# Exploring nanobody substitutions against a glucose PTS EIIB domain

The target was the PTS EIIB type-1 domain of the PTS system glucose-specific EIIBCA component from Corynebacterium glutamicum.

Target sequence: MASKLTTTSQHILENLGGPDNITSMTHCATRLRFQVKDQSIVDQQEIDSDPSVLGVVPQGSTGMQVVMGGSVANYYQEILKLDGMKHFA

Starting nanobody, numbered sequentially along the chain: EVQVVESGGGLVQPGGSLRLSCAASGFTSPFSSSWVGWYRQAPGNQHERVAIIKISGRTHYPDSVKGRFTISRDNAKNTGYLQMNSLKSEDTAVYYCATSDPDDPGDLIDYWGQGTQVTVSS

All structures and binding outcomes here were computational predictions, and none was measured.

## I52W, I55V and S56N

The first mutant altered the nanobody's CDR2 loop. I52 rested against target L54, I55 made a backbone hydrogen bond with that leucine and touched target G55, and S56 hydrogen-bonded to target D48. The combination came out far behind in the prediction. It could not be placed reliably on the target, and no single substitution could be blamed.

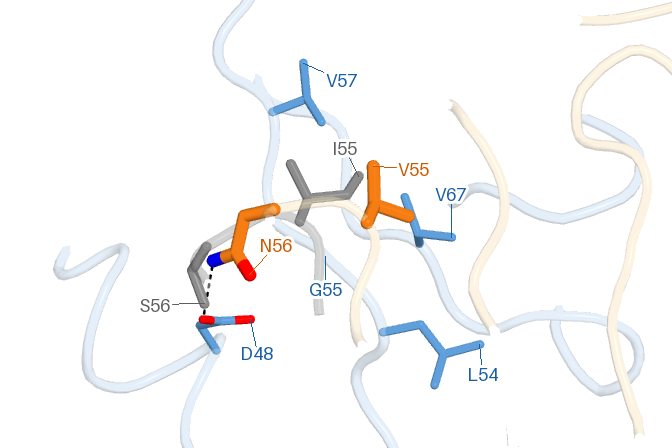
I55V and S56N near target D48, L54 and G55, with old side chains in gray, new ones in orange and target residues in blue. Throughout, dashed lines are the polar contacts of just the one model drawn; the text goes by what most predictions agree on, which may be fewer bonds.

## S56L

Leucine replaced the serine that hydrogen-bonded to target D48. This was expected to hurt. The leucine lay against D48, and new contacts appeared elsewhere, but they probably did not compensate for giving a carboxylate a greasy neighbor in place of a hydroxyl.

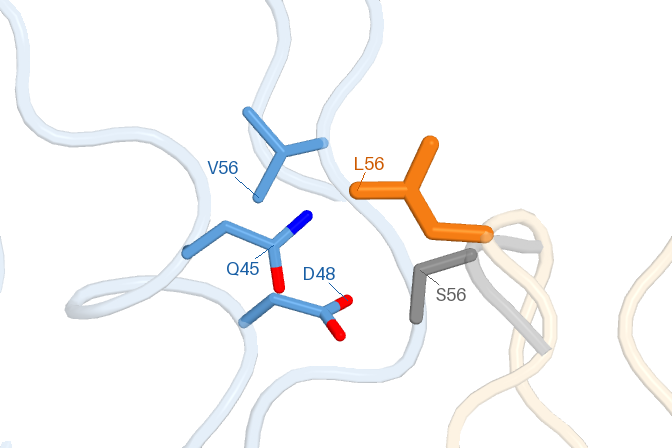
S56L beside target Q45, D48 and V56.

## W35S, S56N and G106Y

In the parent, W35 of CDR1 leaned on target L54, S56 bonded to target D48, and G106 of CDR3 had no regular partner. Changing all three brought a large predicted loss. The binding mode became uncertain. Removing the tryptophan's broad nonpolar face may have contributed, though its share could not be separated.

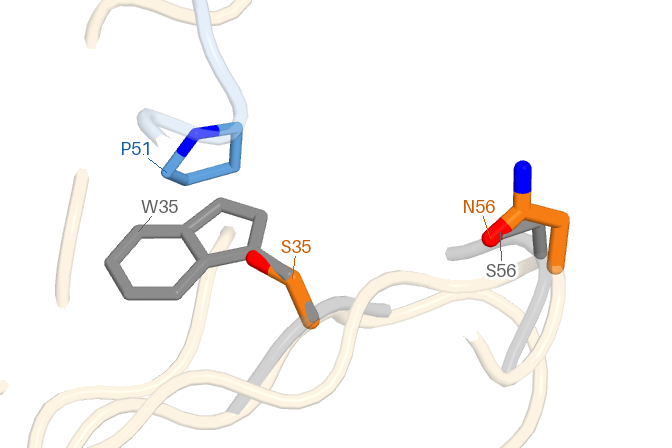
W35S and S56N near target P51, with the old binder laid onto the new pose.

## I55K, G106D and D110I

Nanobody I55 lay along target L54 and G55, G106 lacked a consistent contact, and D110 grazed target T30. The triple mutant came out behind in the prediction. With no dependable model of the complex, the contacts offered no explanation.

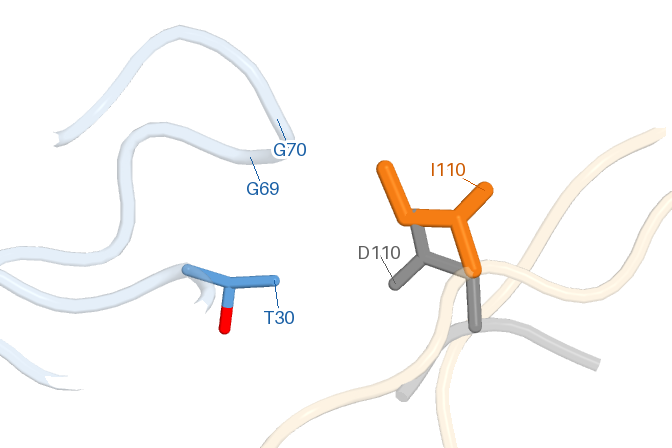
D110I near target T30, G69 and G70.

## W35Y

Here the tryptophan against target L54 became a smaller aromatic residue. The swap was predicted to be damaging, and it left the nanobody's placement unclear. Tyrosine may cover the target leucine less well than tryptophan's double ring does.

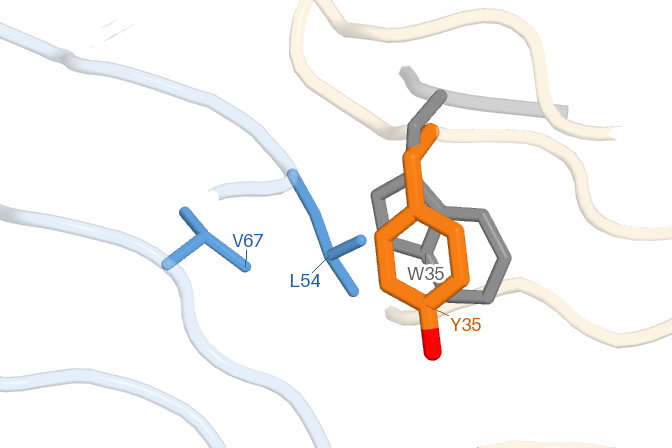
W35Y with target L54 and V67.

## K54W

Nanobody K54 hydrogen-bonded to the backbone of target D48, D50 and V53 while lying against target V53 and L54. Tryptophan in its place was expected to hurt badly. No trustworthy pose emerged, plausibly because a rigid ring cannot mimic a flexible lysine reaching its charged tip among backbone carbonyls.

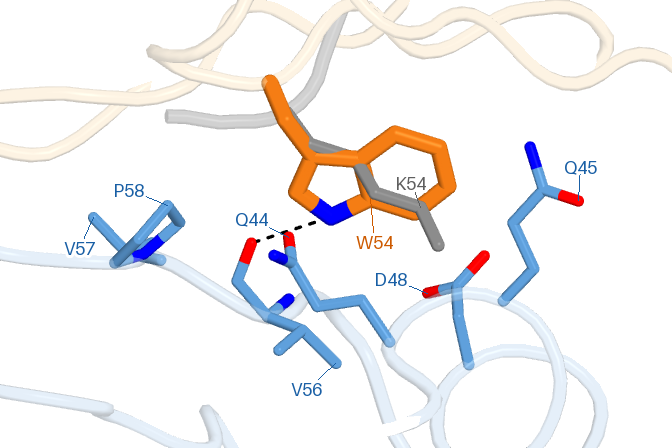
K54W near target Q45, D48 and V56, with the old binder laid onto the new pose.

## K54H, I55Y and L108S

This mutant replaced the same lysine, along with I55, next to target L54 and G55, and L108, against target R31. The predicted loss was large and the pose unreliable. Losing the lysine's bonds could have been enough, although the other substitutions may have added to the damage.

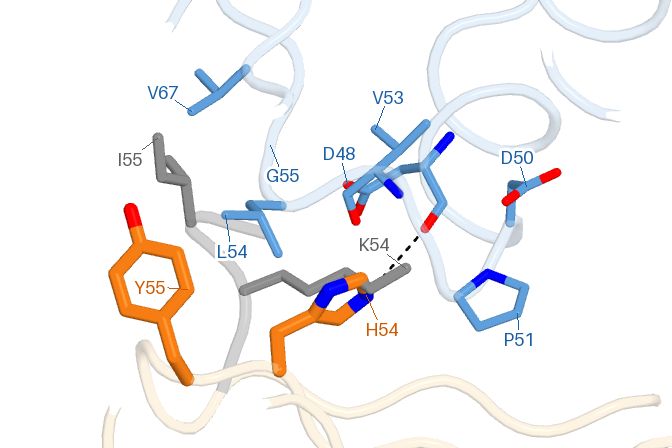
K54H and I55Y among target D48, D50, V53, L54 and G55.

## S100E, P102D and D103P

These CDR3 positions had little contact with the target: P102 brushed target R31, while S100 and D103 had no lasting partners. The mutant came out far ahead in the prediction and became the parent.

The new E100 hydrogen-bonded to target T30 and formed a salt bridge with target R31, whereas D102 and P103 made no stable contact. Pairing an acid with the arginine was the likeliest benefit, but the other two substitutions could have helped by reshaping the loop.

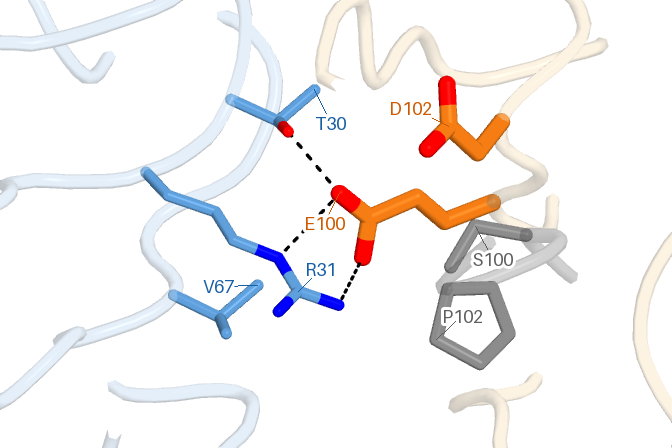
S100E and P102D near target T30, R31 and V67.

## S56Y

On the new parent, tyrosine replaced the serine bonded to target D48. It was predicted to be very damaging. The ring only skimmed target V56, V57 and P58, the bond to D48 disappeared, and nanobody E100 lost its bond to target T30. Together with S56L, this suggested a site suited to a small polar side chain.

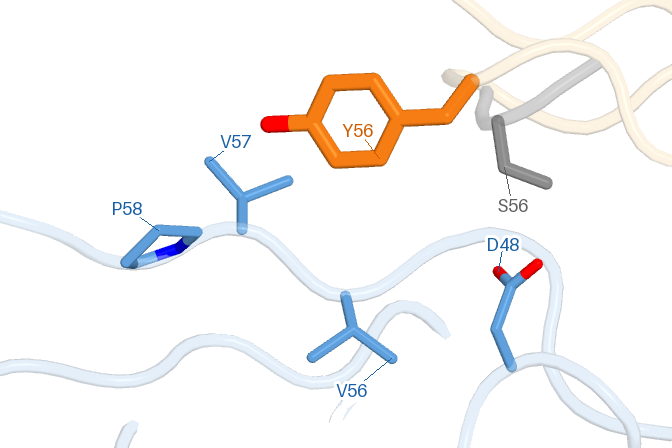
S56Y with target D48, V56, V57 and P58.

## D110E

Nanobody D110, which now sat against target T30, was lengthened by one carbon. The result was a predicted gain, and the substitution was carried forward. E110 made only glancing contact with target T30, G69 and G70, which did not clearly explain the improvement.

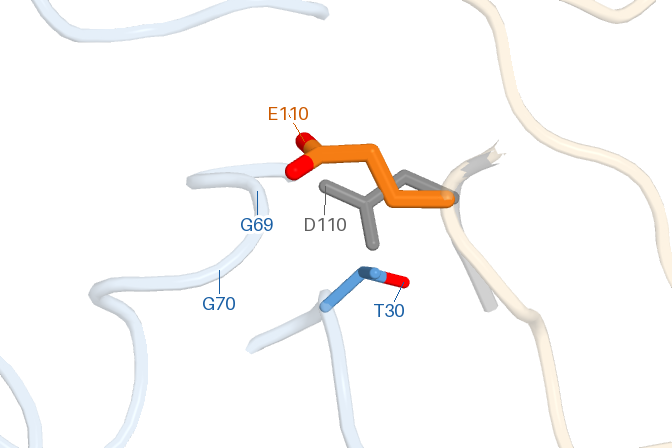
D110E beside target T30, G69 and G70.

## K54S

Serine took the place of the lysine that reached the backbone of target D48, D50 and V53. The mutant fell far behind in the prediction. S54 still touched target L54, but the hydrogen bonds were gone. Since small and bulky replacements both fared poorly, lysine's reach and positive tip probably mattered.

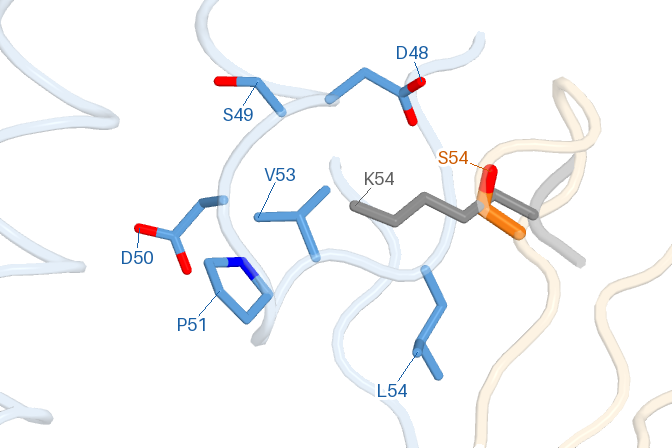
K54S among target D48, D50, V53 and L54.

## G106D

In this parent, the backbone of G106 hydrogen-bonded to target R33. Aspartate here was expected to hurt. It kept that bond but gained no salt bridge, and nanobody E100 lost its bond to target T30. The loop may have relied on glycine's flexibility to position its other residues.

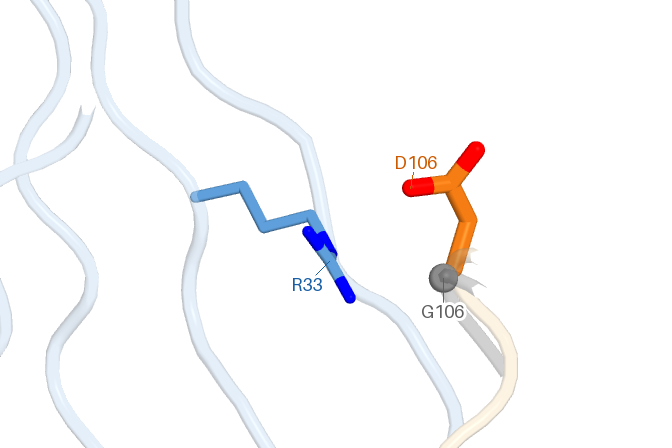
G106D next to target R33.

## E110L

The glutamate that skimmed target T30, G69 and G70 became leucine. This was predicted to be tolerated, with no real change, and the parent kept E110. Leucine settled against T30, and nanobody W35 picked up target V67. A negative charge was apparently unnecessary at position 110.

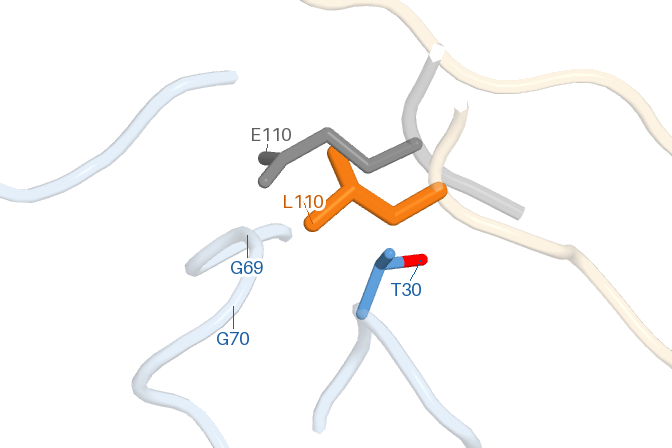
E110L near target T30, G69 and G70.

## S29D

S29 in the nanobody's CDR1 had no persistent contact with the target. Switching it to aspartate left the prediction essentially level, and serine stayed. D29 found no partner either, as would be expected for a position outside the interface.

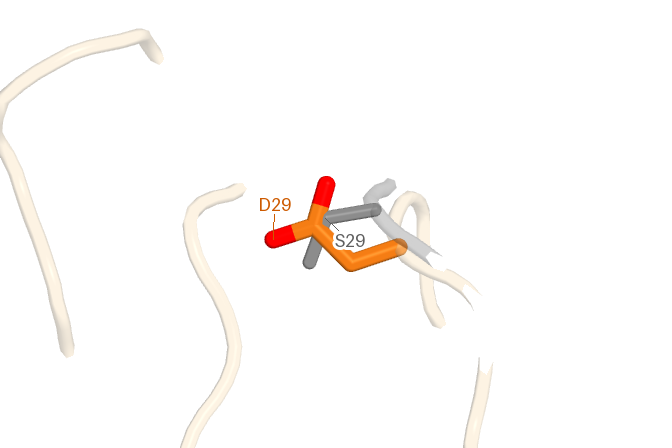
S29D, with no target residue close enough to be drawn.

## I55V

Besides its backbone bond to target L54, the parent's I55 touched target G55 and V57. Trimming it to valine produced a predicted loss. The backbone bond and the G55 contact survived, but the V57 contact did not, suggesting that isoleucine's extra carbon supplied useful nonpolar packing.

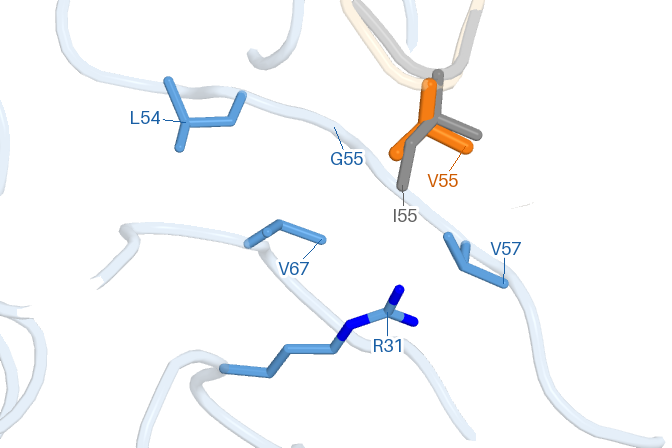
I55V alongside target L54, G55 and V57.

## L108D

Nanobody L108 rested on target C28 and R31. Exchanging it for aspartate was predicted to be advantageous, and this mutant became the parent.

D108 hydrogen-bonded to the backbone of target A29 and T30 and to the T30 side chain, stayed against R31, and formed a salt bridge with target R33. Nanobody D102 also gained packing and a salt bridge with R31. This patch, rich in hydrogen-bond donors and positive charge, seemed to suit a carboxylate better than a hydrocarbon.

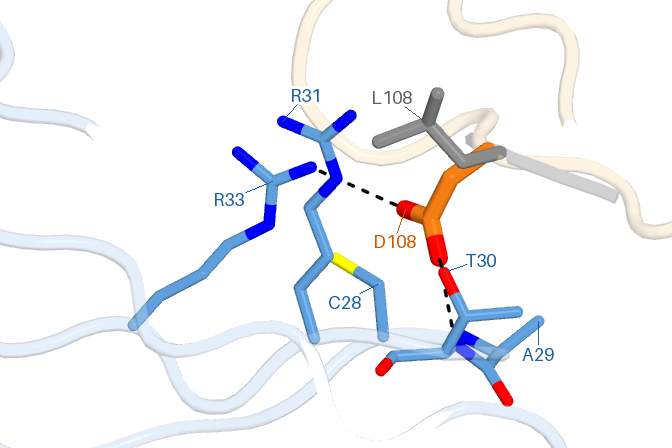
L108D with target C28, A29, T30, R31 and R33.

## R58N

Nanobody R58 formed a salt bridge with target D48, lay against target D48 and S49, and bonded to the backbone of target Q45. With asparagine there, the mutant came out about even in the prediction and was not adopted. N58 hydrogen-bonded to D48, which may have stood in for the salt bridge, although nanobody D102 and D108 lost their packing against target R31.

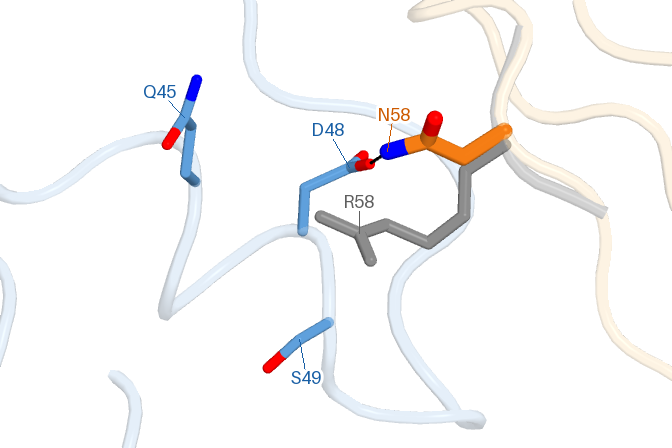
R58N near target Q45, D48 and S49.

## R58F

Phenylalanine replaced the same arginine, the partner of target Q45, D48 and S49. This substitution was expected to hurt. The ring made only faint contact with D48. Read alongside R58N, the result suggested that a polar link to D48 mattered more than positive charge or bulk.

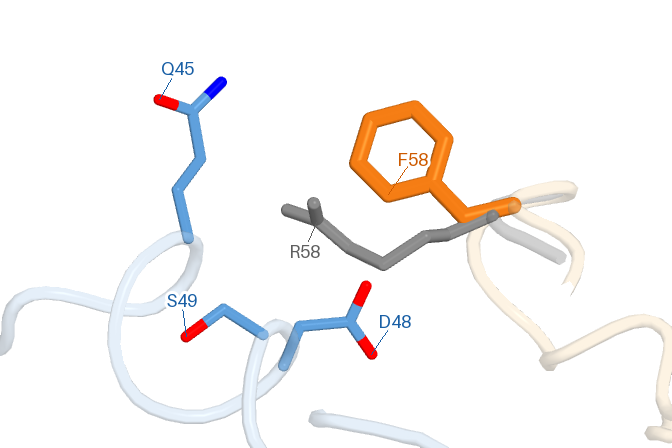
R58F near target Q45, D48 and S49.

## The design with S100E, P102D, D103P, L108D and D110E

The best design overall differed from the start only in CDR3. It came out far ahead of the starting nanobody in the prediction, and its interface was modelled with confidence.

Final sequence: EVQVVESGGGLVQPGGSLRLSCAASGFTSPFSSSWVGWYRQAPGNQHERVAIIKISGRTHYPDSVKGRFTISRDNAKNTGYLQMNSLKSEDTAVYYCATEDDPDPGDDIEYWGQGTQVTVSS

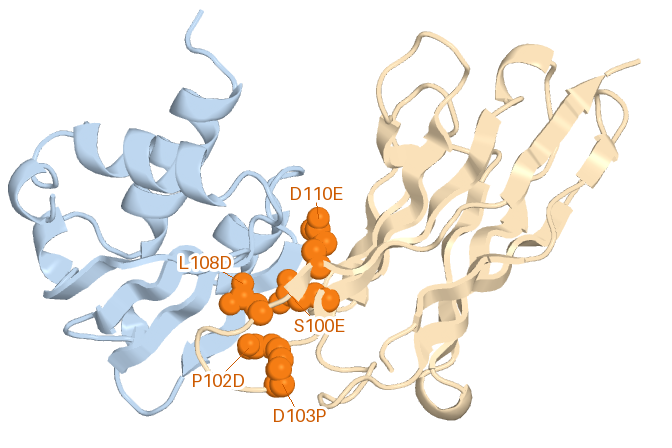
The whole final complex, with the target in pale blue, the binder in pale orange and side chains that differ from the start as orange spheres.

## What the predictions favored for this target

In the binder's CDR2, the predictions favored lysine at 54 to reach the backbone of target D48, D50 and V53, isoleucine at 55 to lie along the target strand, and a small polar serine at 56 facing target D48. Position 58 accepted arginine or asparagine, both able to bond to that aspartate. In CDR1, tryptophan was preferred at 35, against target L54. Binder R49, I52 and H60 also made contact, but none was varied alone.

In CDR3, the predictions favored well-placed acids facing the target stretch from A29 to R33. Aspartate at binder position 108 had the most direct support, while E100 and D102 formed salt bridges in the final model but arrived together with P103. Glutamate and leucine served about equally at 110.

The binder substitutions to avoid were those that removed K54, shrank W35 or I55, put bulk at 56 or placed a nonpolar ring at 58. Nor was a nearby target arginine enough to justify an acid: at 106, the predictions preferred glycine to aspartate.